Target, an AraC family transcriptional regulator from Bacteroidales bacterium (possibly one domain of it): MSQLIKQNTGKSVNEWIEDYVMLEAKALLKSTNMTIQQISDEMNFPSQSFFGKYFKRVKGISPREFKKT

Starting binder, a nanobody, numbered sequentially along the chain shown: QVQLQESGGGLVQAGGSLRLSCAASGNTSNILSMGWYRQAPGKEREFVASIFVAGTIIYADSVKGRFTISRDNAKNTVYLQMNSLKPEDTAVYYCAVASLVPSPSLTPRVYWGQGTQVTVSS

This is the structural model for those sequences.
Amino acid sequence: MSQLIKQNTGKSVNEWIEDYVMLEAKALLKSTNMTIQQISDEMNFPSQSFFGKYFKRVKGISPREFKKT
Amino acid sequence: QVQLQESGGGLVQAGGSLRLSCAASGNTSNILSMGWYRQAPGKEREFVASIFVAGTIIYADSVKGRFTISRDNAKNTVYLQMNSLKPEDTAVYYCAVASLVPSPSLTPRVYWGQGTQVTVSS
Repeated sequence: MSQLIKQNTGKSVNEWIEDYVMLEAKALLKSTNMTIQQISDEMNFPSQSFFGKYFKRVKGISPREFKKT
Repeated sequence: QVQLQESGGGLVQAGGSLRLSCAASGNTSNILSMGWYRQAPGKEREFVASIFVAGTIIYADSVKGRFTISRDNAKNTVYLQMNSLKPEDTAVYYCAVASLVPSPSLTPRVYWGQGTQVTVSS
């Protein structure tokens, strides 16, 4: 754990941060009745559109699609 | 565009406590996480603790049970309470903030403080 930044995990600090941001987003999508807009606001995204694009870039599918899996 | 102001470092005897603070200012509306890293002389910078926007908290194994991270959202300030300090905790402690830049990047930006020295004497 103490060497995550430079260990041979293939992850930068930014990618490590993104993993936990996605963990929080996925939990809200699967475990609450919040709308996509409400999740975007709760997680400090600039807009629902930005959240959707960001989530899709990192996870490969939209938040709406992810919620249905 | 995030500025970080760290405080609370110093010299303390082993077994003692320190509380670090880091206040974020500037464009703080899209902060995703706040946390602490440390670097001892001759070593790589290592993760200590982070708190994420929806409340997830992660600690490095070497500090679990001794360090506590918390934040004050109204002040955009993160704290690190360091108890039961050991000589091996001696390092420069860096505040780190990850924030979104609304356009054009879809990647968080990580901002670093200047660091505050923590020295634990035996």

The structures and binding effects described here were all computed with a model that judges the interface; nothing was measured.

## Variant 1: V110P

Quick pass on V110P, with the starting design as the parent: the mutation seems to hurt binding, by prediction. Position 110 is in CDR3, the nanobody's third binding loop. In the parent, Val110 only grazes the target's Val13, Asn14 and Ile17. Pro110 settles more firmly against target Val13, and binder Pro108 gains target Ile17, but framework Arg45 lets go of target Ile5. The contacts alone don't account for the loss. Proline's rigid backbone may suit this part of the loop poorly. The parent stays as it was.

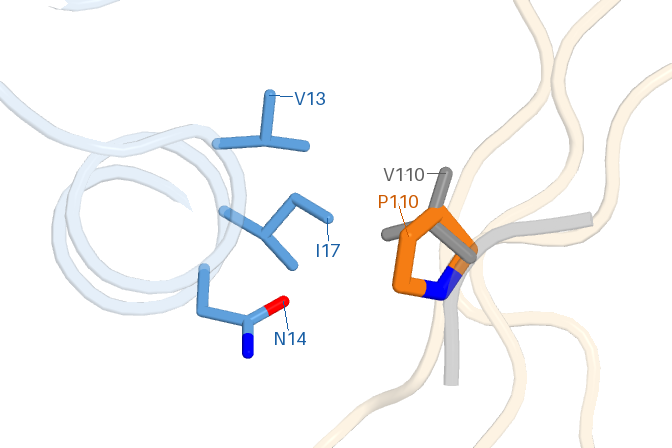
Close-up of V110P, with the old side chain in gray, the new one in orange and target residues Val13, Asn14 and Ile17 in blue. Each close-up shows one of several predicted models, with close polar atoms joined by dashes; some don't hold up in repeat predictions, and the text doesn't count them.

## Variant 2: I58V

The model says I58V strengthens the predicted interface with the target. Position 58 is in CDR2, where Ile58 lies against target Trp16 and Tyr20. Val58 keeps both contacts with a slightly smaller side chain. Around it, binder Ser50 now reaches target Trp16 and Thr56 reaches Tyr20, while Phe52 loses Val21 and Pro108 loses Tyr54. A likely reason is that the trimmer side chain stays greasy enough for the two aromatic residues yet fits more easily beside them. I58V is carried forward, and the design that holds it is the new parent.

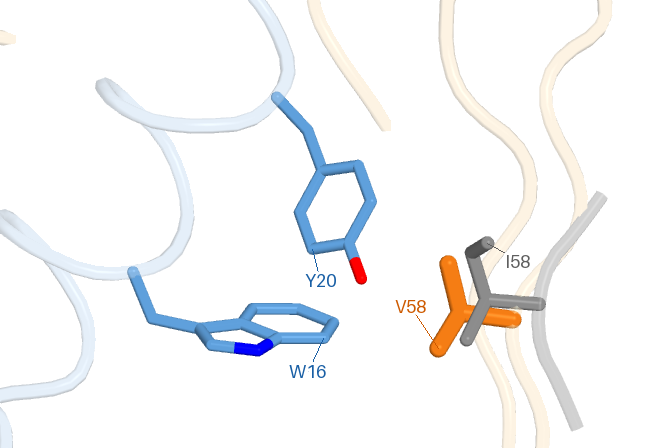
Close-up of I58V beside target residues Trp16 and Tyr20.

## Variant 3: S50G

For binding to the target, S50G is predicted to be inconsequential. Ser50, in CDR2, touches target Trp16 in the parent. Glycine has no side chain to do this, and Gly50 makes no lasting contact with the target. Since the prediction hardly moves, the serine's contact with Trp16 probably adds little, perhaps because larger binder residues already cover that tryptophan. The parent is unchanged.

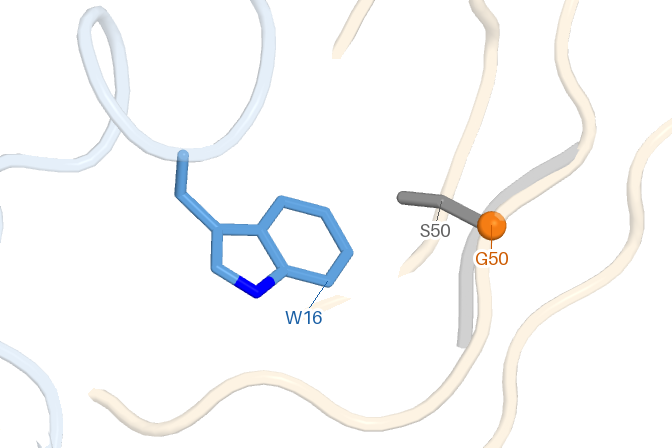
Close-up of S50G beside target residue Trp16.

## Variant 4: V110W

V110W, applied to this binder, yields a much looser predicted binder of the target. This is the CDR3 position where Val110 lightly touches target Val13, Asn14 and Ile17. With Trp110 the model can't settle on a reliable way for the two proteins to dock, so there are no new contacts to read. Tryptophan is far bulkier than valine, and the likeliest explanation is that the space here can't take it. The parent stays.

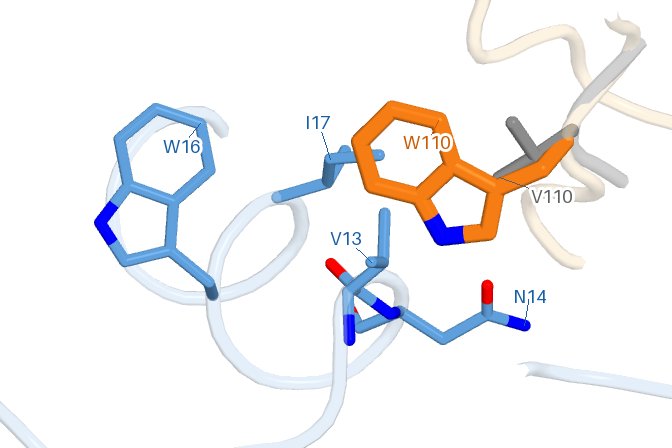
Close-up of V110W, the variant laid onto the parent's pose, with target residues Val13, Asn14, Trp16 and Ile17.

## Variant 5: N30P

Given N30P, the model would expect binding that is diminished. Position 30 is in CDR1. The parent's Asn30 side chain hydrogen-bonds to the backbone of target Asn44 and rests on Pro46. Pro30 gives up that bond but touches more greasy surface: target Phe45, Pro46 and Phe50. Next door, the backbone hydrogen bond from binder Ile31 to target Asn44 also disappears. The extra greasy contact apparently doesn't make up for the lost polar ones, since proline's side chain can't form a hydrogen bond. The parent stays.

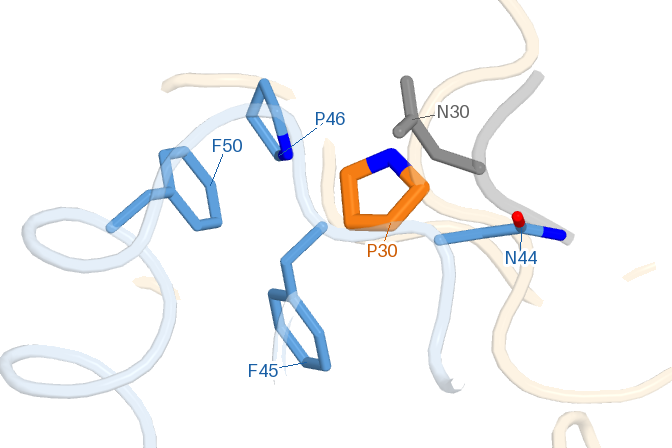
Close-up of N30P with target residues Asn44, Phe45, Pro46 and Phe50.

## Variant 6: V53N

Quick pass on V53N: the mutation seems to hurt binding, again by prediction. Val53, in CDR2, sits against target Met43 and Asn44. Asn53 keeps both neighbors and even adds a side-chain hydrogen bond to the backbone of target Glu42. Elsewhere, binder Thr56 loses target Tyr20, while Phe52 and Leu100 pick up contacts. So a new hydrogen bond doesn't guarantee a gain. One possible reason is that placing a polar side chain next to greasy Met43 costs more than the bond returns. The parent stays.

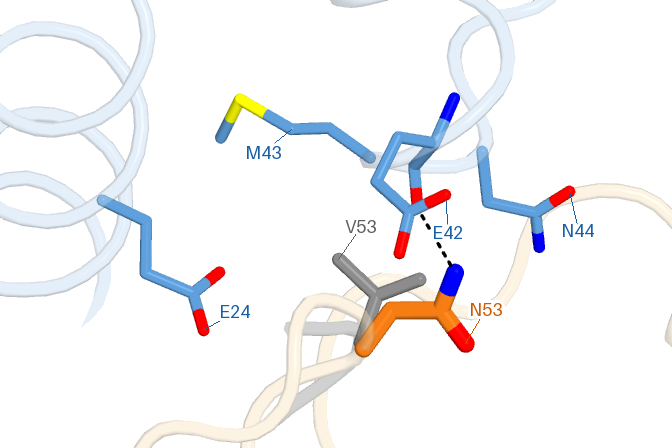
Close-up of V53N with target residues Glu24, Glu42, Met43 and Asn44.

## Variant 7: L106F

The model says L106F leaves the predicted interface with the target intact. Leu106, in CDR3, lies on target Phe50 and Lys53, and its backbone hydrogen-bonds to Arg57. Phe106 keeps all of this and adds target Tyr54. The larger aromatic ring finds one more partner, yet the prediction stays about level, so extra contact here seems to be worth little. The parent keeps its leucine.

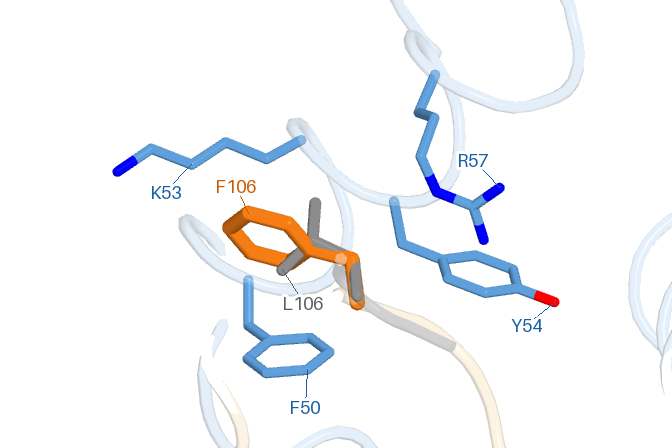
Close-up of L106F with target residues Phe50, Lys53, Tyr54 and Arg57.

## Variant 8: N30G

For binding to the target, N30G is predicted to be very harmful. This returns to the CDR1 position where the Asn30 side chain bonds to the backbone of target Asn44 and leans on Pro46. Gly30 has no side chain to do either, and only brushes Asn44. Binder Thr56 also loses target Tyr20. Together with N30P, this suggests that the polar side chain at position 30 matters, because both replacements lack one and both are predicted to lose. The parent stays.

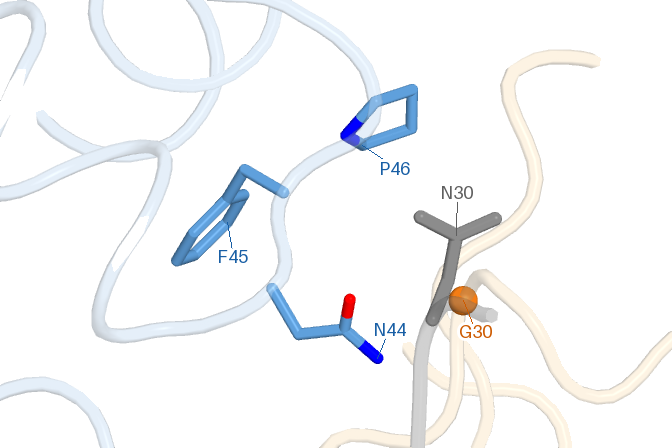
Close-up of N30G with target residues Asn44, Phe45 and Pro46.

## Variant 9: F52L

F52L, applied to this binder, yields a far looser predicted binder of the target. Phe52, in CDR2, covers target Trp16, Ile17 and Tyr20 in the parent. With Leu52 the model finds no dependable docked arrangement. Leucine is also greasy, so greasiness alone doesn't seem to be enough. It is smaller and lacks the flat aromatic ring, and either difference could leave this patch poorly filled. The parent stays.

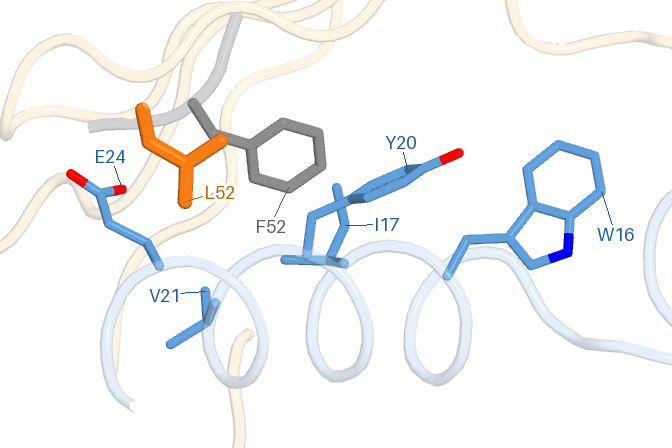
Close-up of F52L with target residues Trp16, Ile17, Tyr20, Val21 and Glu24.

## Variant 10: L106G

Given L106G, the model would expect binding that is essentially unaltered. The parent's Leu106 rests on target Phe50 and Lys53, with a backbone hydrogen bond to Arg57. Gly106 keeps only passing touches to Phe50, Tyr54 and Arg57, and the hydrogen bond is no longer seen. Neither enlarging this side chain nor removing it shifts the prediction, so the leucine seems to contribute little despite its contacts. The parent stays.

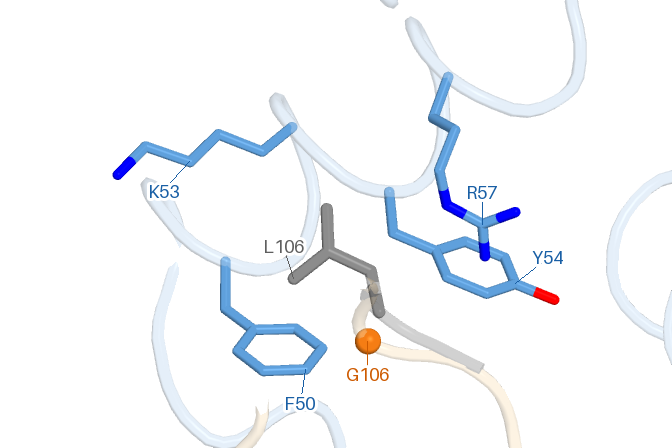
Close-up of L106G with target residues Phe50, Lys53, Tyr54 and Arg57.

## Variant 11: F52R

Quick pass on F52R: the mutation seems to hurt binding badly, according to the model. The parent's Phe52 covers target Trp16, Ile17 and Tyr20. Arg52 leaves the model without a trustworthy docked complex. Arginine is long and positively charged, and burying that charge against a mostly greasy patch is probably costly. Target Glu24 is close by and carries the opposite charge, but that evidently doesn't rescue the variant. The parent stays.

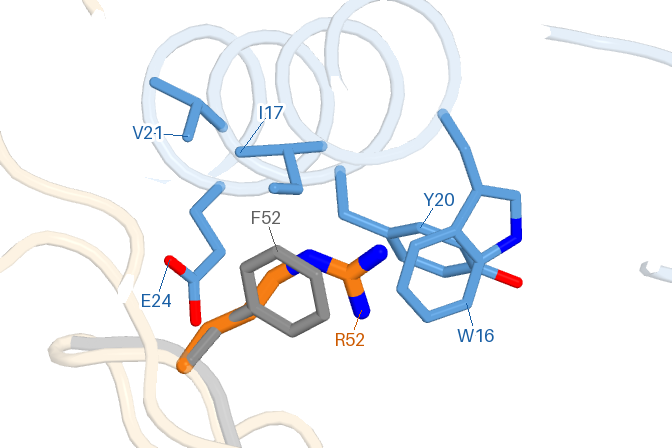
Close-up of F52R, the variant laid onto the parent's pose, with target residues Trp16, Ile17, Tyr20, Val21 and Glu24.

## Variant 12: L32I

The model says L32I greatly weakens the predicted interface with the target. Leu32, in CDR1, contacts target Val21 in the parent. Isoleucine has the same atoms and is just as greasy, yet with Ile32 the model loses its confidence in how the partners dock. What differs is the shape, since isoleucine branches closer to the backbone. That may be enough to spoil the fit, though a single listed contact hardly explains so large a drop. The parent stays.

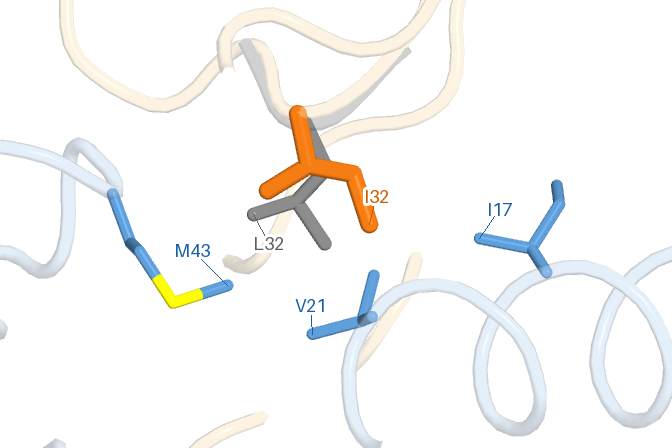
Close-up of L32I, the variant laid onto the parent's pose, with target residues Ile17, Val21 and Met43.

## Variant 13: P108F

For binding to the target, P108F is predicted to be beneficial. Pro108, in CDR3, touches target Glu18, and its backbone hydrogen-bonds to Asn14. Phe108 gives up that bond, but its side chain spreads over target Asn14, Ile17 and Glu18. Binder Leu32 also gains target Phe45, while Asn30 loses Pro46 but keeps its bond to Asn44. The larger aromatic side chain probably covers more of the surface around Ile17 than proline could. P108F is carried forward, so the new parent holds I58V + P108F.

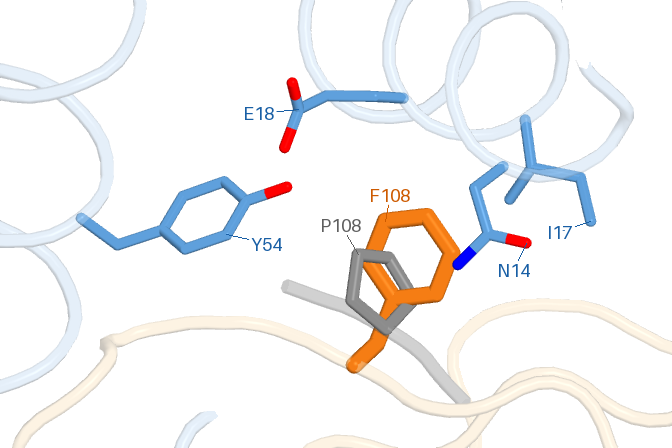
Close-up of P108F with target residues Asn14, Ile17, Glu18 and Tyr54.

## Variant 14: L106V

L106V, applied to this binder, yields a predicted binder of the target equivalent to the parent. In the new parent, Leu106 touches target Phe50, Lys53 and Tyr54, with its backbone hydrogen bond to Arg57. Val106 preserves every one of these. Nearby, binder Phe108 gains target Tyr54 as Leu100 loses it. Valine is a modest trim of leucine, and this position again looks forgiving. The parent stays.

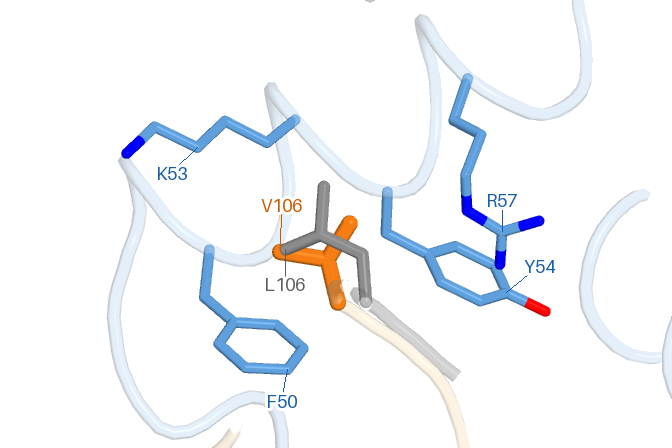
Close-up of L106V with target residues Phe50, Lys53, Tyr54 and Arg57.

## Variant 15: F52Q

Given F52Q, the model would expect binding that is severely diminished. Phe52 still covers target Trp16, Ile17 and Tyr20. Gln52 holds on to Tyr20 and reaches Glu24, but drops Trp16 and Ile17. The damage spreads: binder Asn30 loses its bond to target Asn44, Leu32 loses Phe45 and Val58 loses Trp16. Small gains by Tyr37, Phe47 and Val110 don't offset this. A polar side chain is likely a poor replacement for a greasy ring here. The parent stays.

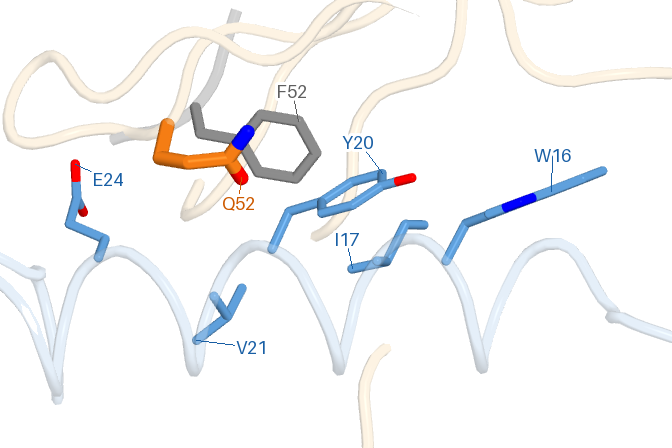
Close-up of F52Q with target residues Trp16, Ile17, Tyr20, Val21 and Glu24.

## Variant 16: L32P

Quick pass on L32P: the mutation seems to hurt binding severely in the model's view. Leu32 now touches both target Val21 and Phe45. With Pro32 the predicted complex becomes too uncertain to interpret. Proline is shorter than leucine and stiffens the backbone, so it may both miss these partners and disturb the CDR1 loop. The parent stays.

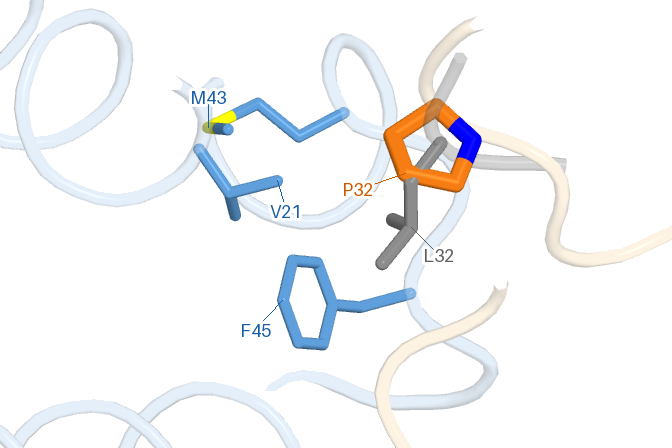
Close-up of L32P, the variant laid onto the parent's pose, with target residues Val21, Met43 and Phe45.

## Variant 17: N30H

The model says N30H leaves the predicted interface with the target intact. His30 keeps the side-chain hydrogen bond to the backbone of target Asn44 and also touches Pro46, while binder Leu100 loses Tyr54. Histidine is polar like asparagine, which may be why it is tolerated where proline and glycine were not. The parent stays.

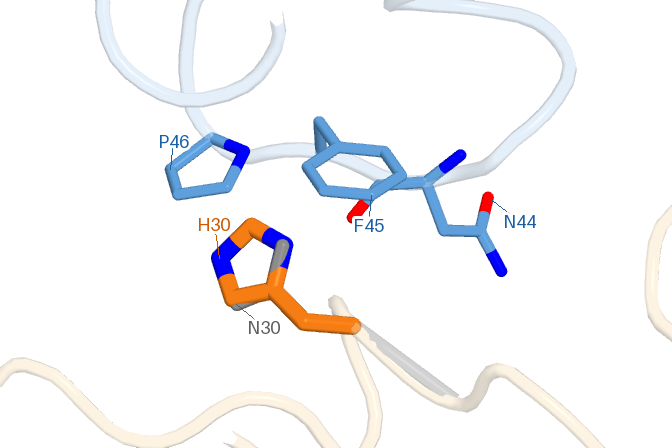
Close-up of N30H with target residues Asn44, Phe45 and Pro46.

## Variant 18: T107S

For binding to the target, T107S is predicted to be inconsequential. Thr107, in CDR3, makes only slight contact with target Tyr54 and Arg57, and Ser107 does the same. Binder Phe47 gains target Ile5. The mutation removes one methyl group from a residue that contributes little, so a flat result is unsurprising. The parent stays.

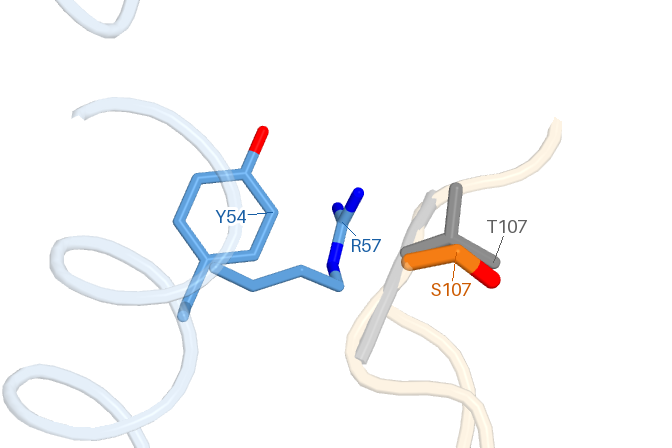
Close-up of T107S with target residues Tyr54 and Arg57.

## Variant 19: F108Y

F108Y, applied to this binder, yields a much looser predicted binder of the target. Phe108 covers target Asn14, Ile17 and Glu18. Tyr108 keeps Ile17 and Glu18, loses Asn14, and adds Val21 and Tyr54, including a hydrogen bond to Tyr54. Meanwhile binder Leu32 loses Phe45, Tyr37 loses Val13 and Leu100 loses Tyr54. The added hydroxyl may pull the ring toward Tyr54 at its neighbors' expense, though the contacts don't fully explain so large a drop. The parent stays.

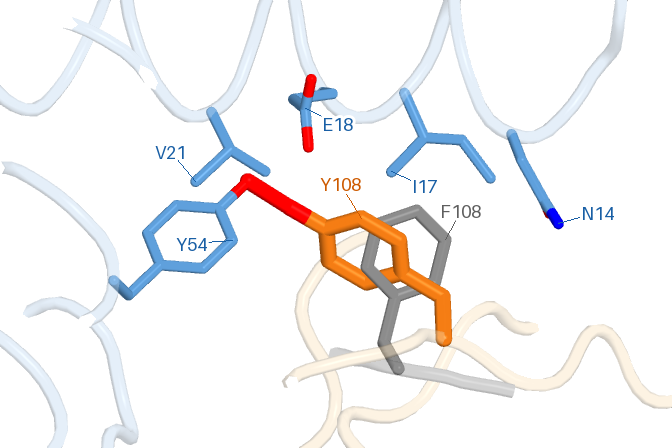
Close-up of F108Y with target residues Asn14, Ile17, Glu18, Val21 and Tyr54.

The best design is therefore the parent carrying I58V + P108F, predicted to bind far better than the starting design: QVQLQESGGGLVQAGGSLRLSCAASGNTSNILSMGWYRQAPGKEREFVASIFVAGTIVYADSVKGRFTISRDNAKNTVYLQMNSLKPEDTAVYYCAVASLVPSPSLTFRVYWGQGTQVTVSS

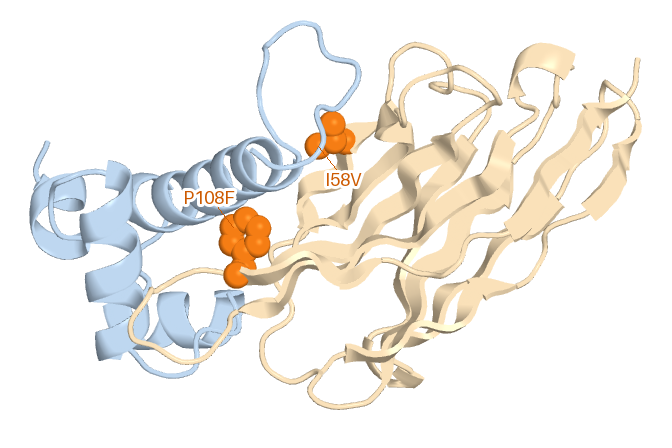
The whole final complex, with the target in pale blue, the binder in pale orange and the side chains that differ from the start as orange spheres.

## What this target wants from a binder

The predictions favor a greasy, well-shaped surface over the target's Trp16, Ile17 and Tyr20. Position 52 is central and favors phenylalanine; leucine, glutamine and arginine all fall far short. Position 58 favors valine over the slightly larger isoleucine. Position 108 favors phenylalanine over both proline and tyrosine, so a ring helps there but an added hydroxyl does not.

Around target Asn44, position 30 favors a polar side chain that can bond to the backbone, either asparagine or histidine. Position 32 favors leucine specifically, and position 53 favors valine over asparagine. Position 110 favors valine, with proline and especially tryptophan best avoided.

Positions 50, 106 and 107 look tolerant, which makes them places to adjust other properties rather than likely sources of tighter binding. The backbone hydrogen bonds from Ala54, Gly55 and Thr56 to target Glu24 persist in the final model. They were never tested directly, so keeping them is a sensible precaution, not a demonstrated need.

Two habits to avoid are counting a new hydrogen bond as a sure gain, as V53N and F108Y show, and assuming that similar side chains are interchangeable, as L32I shows.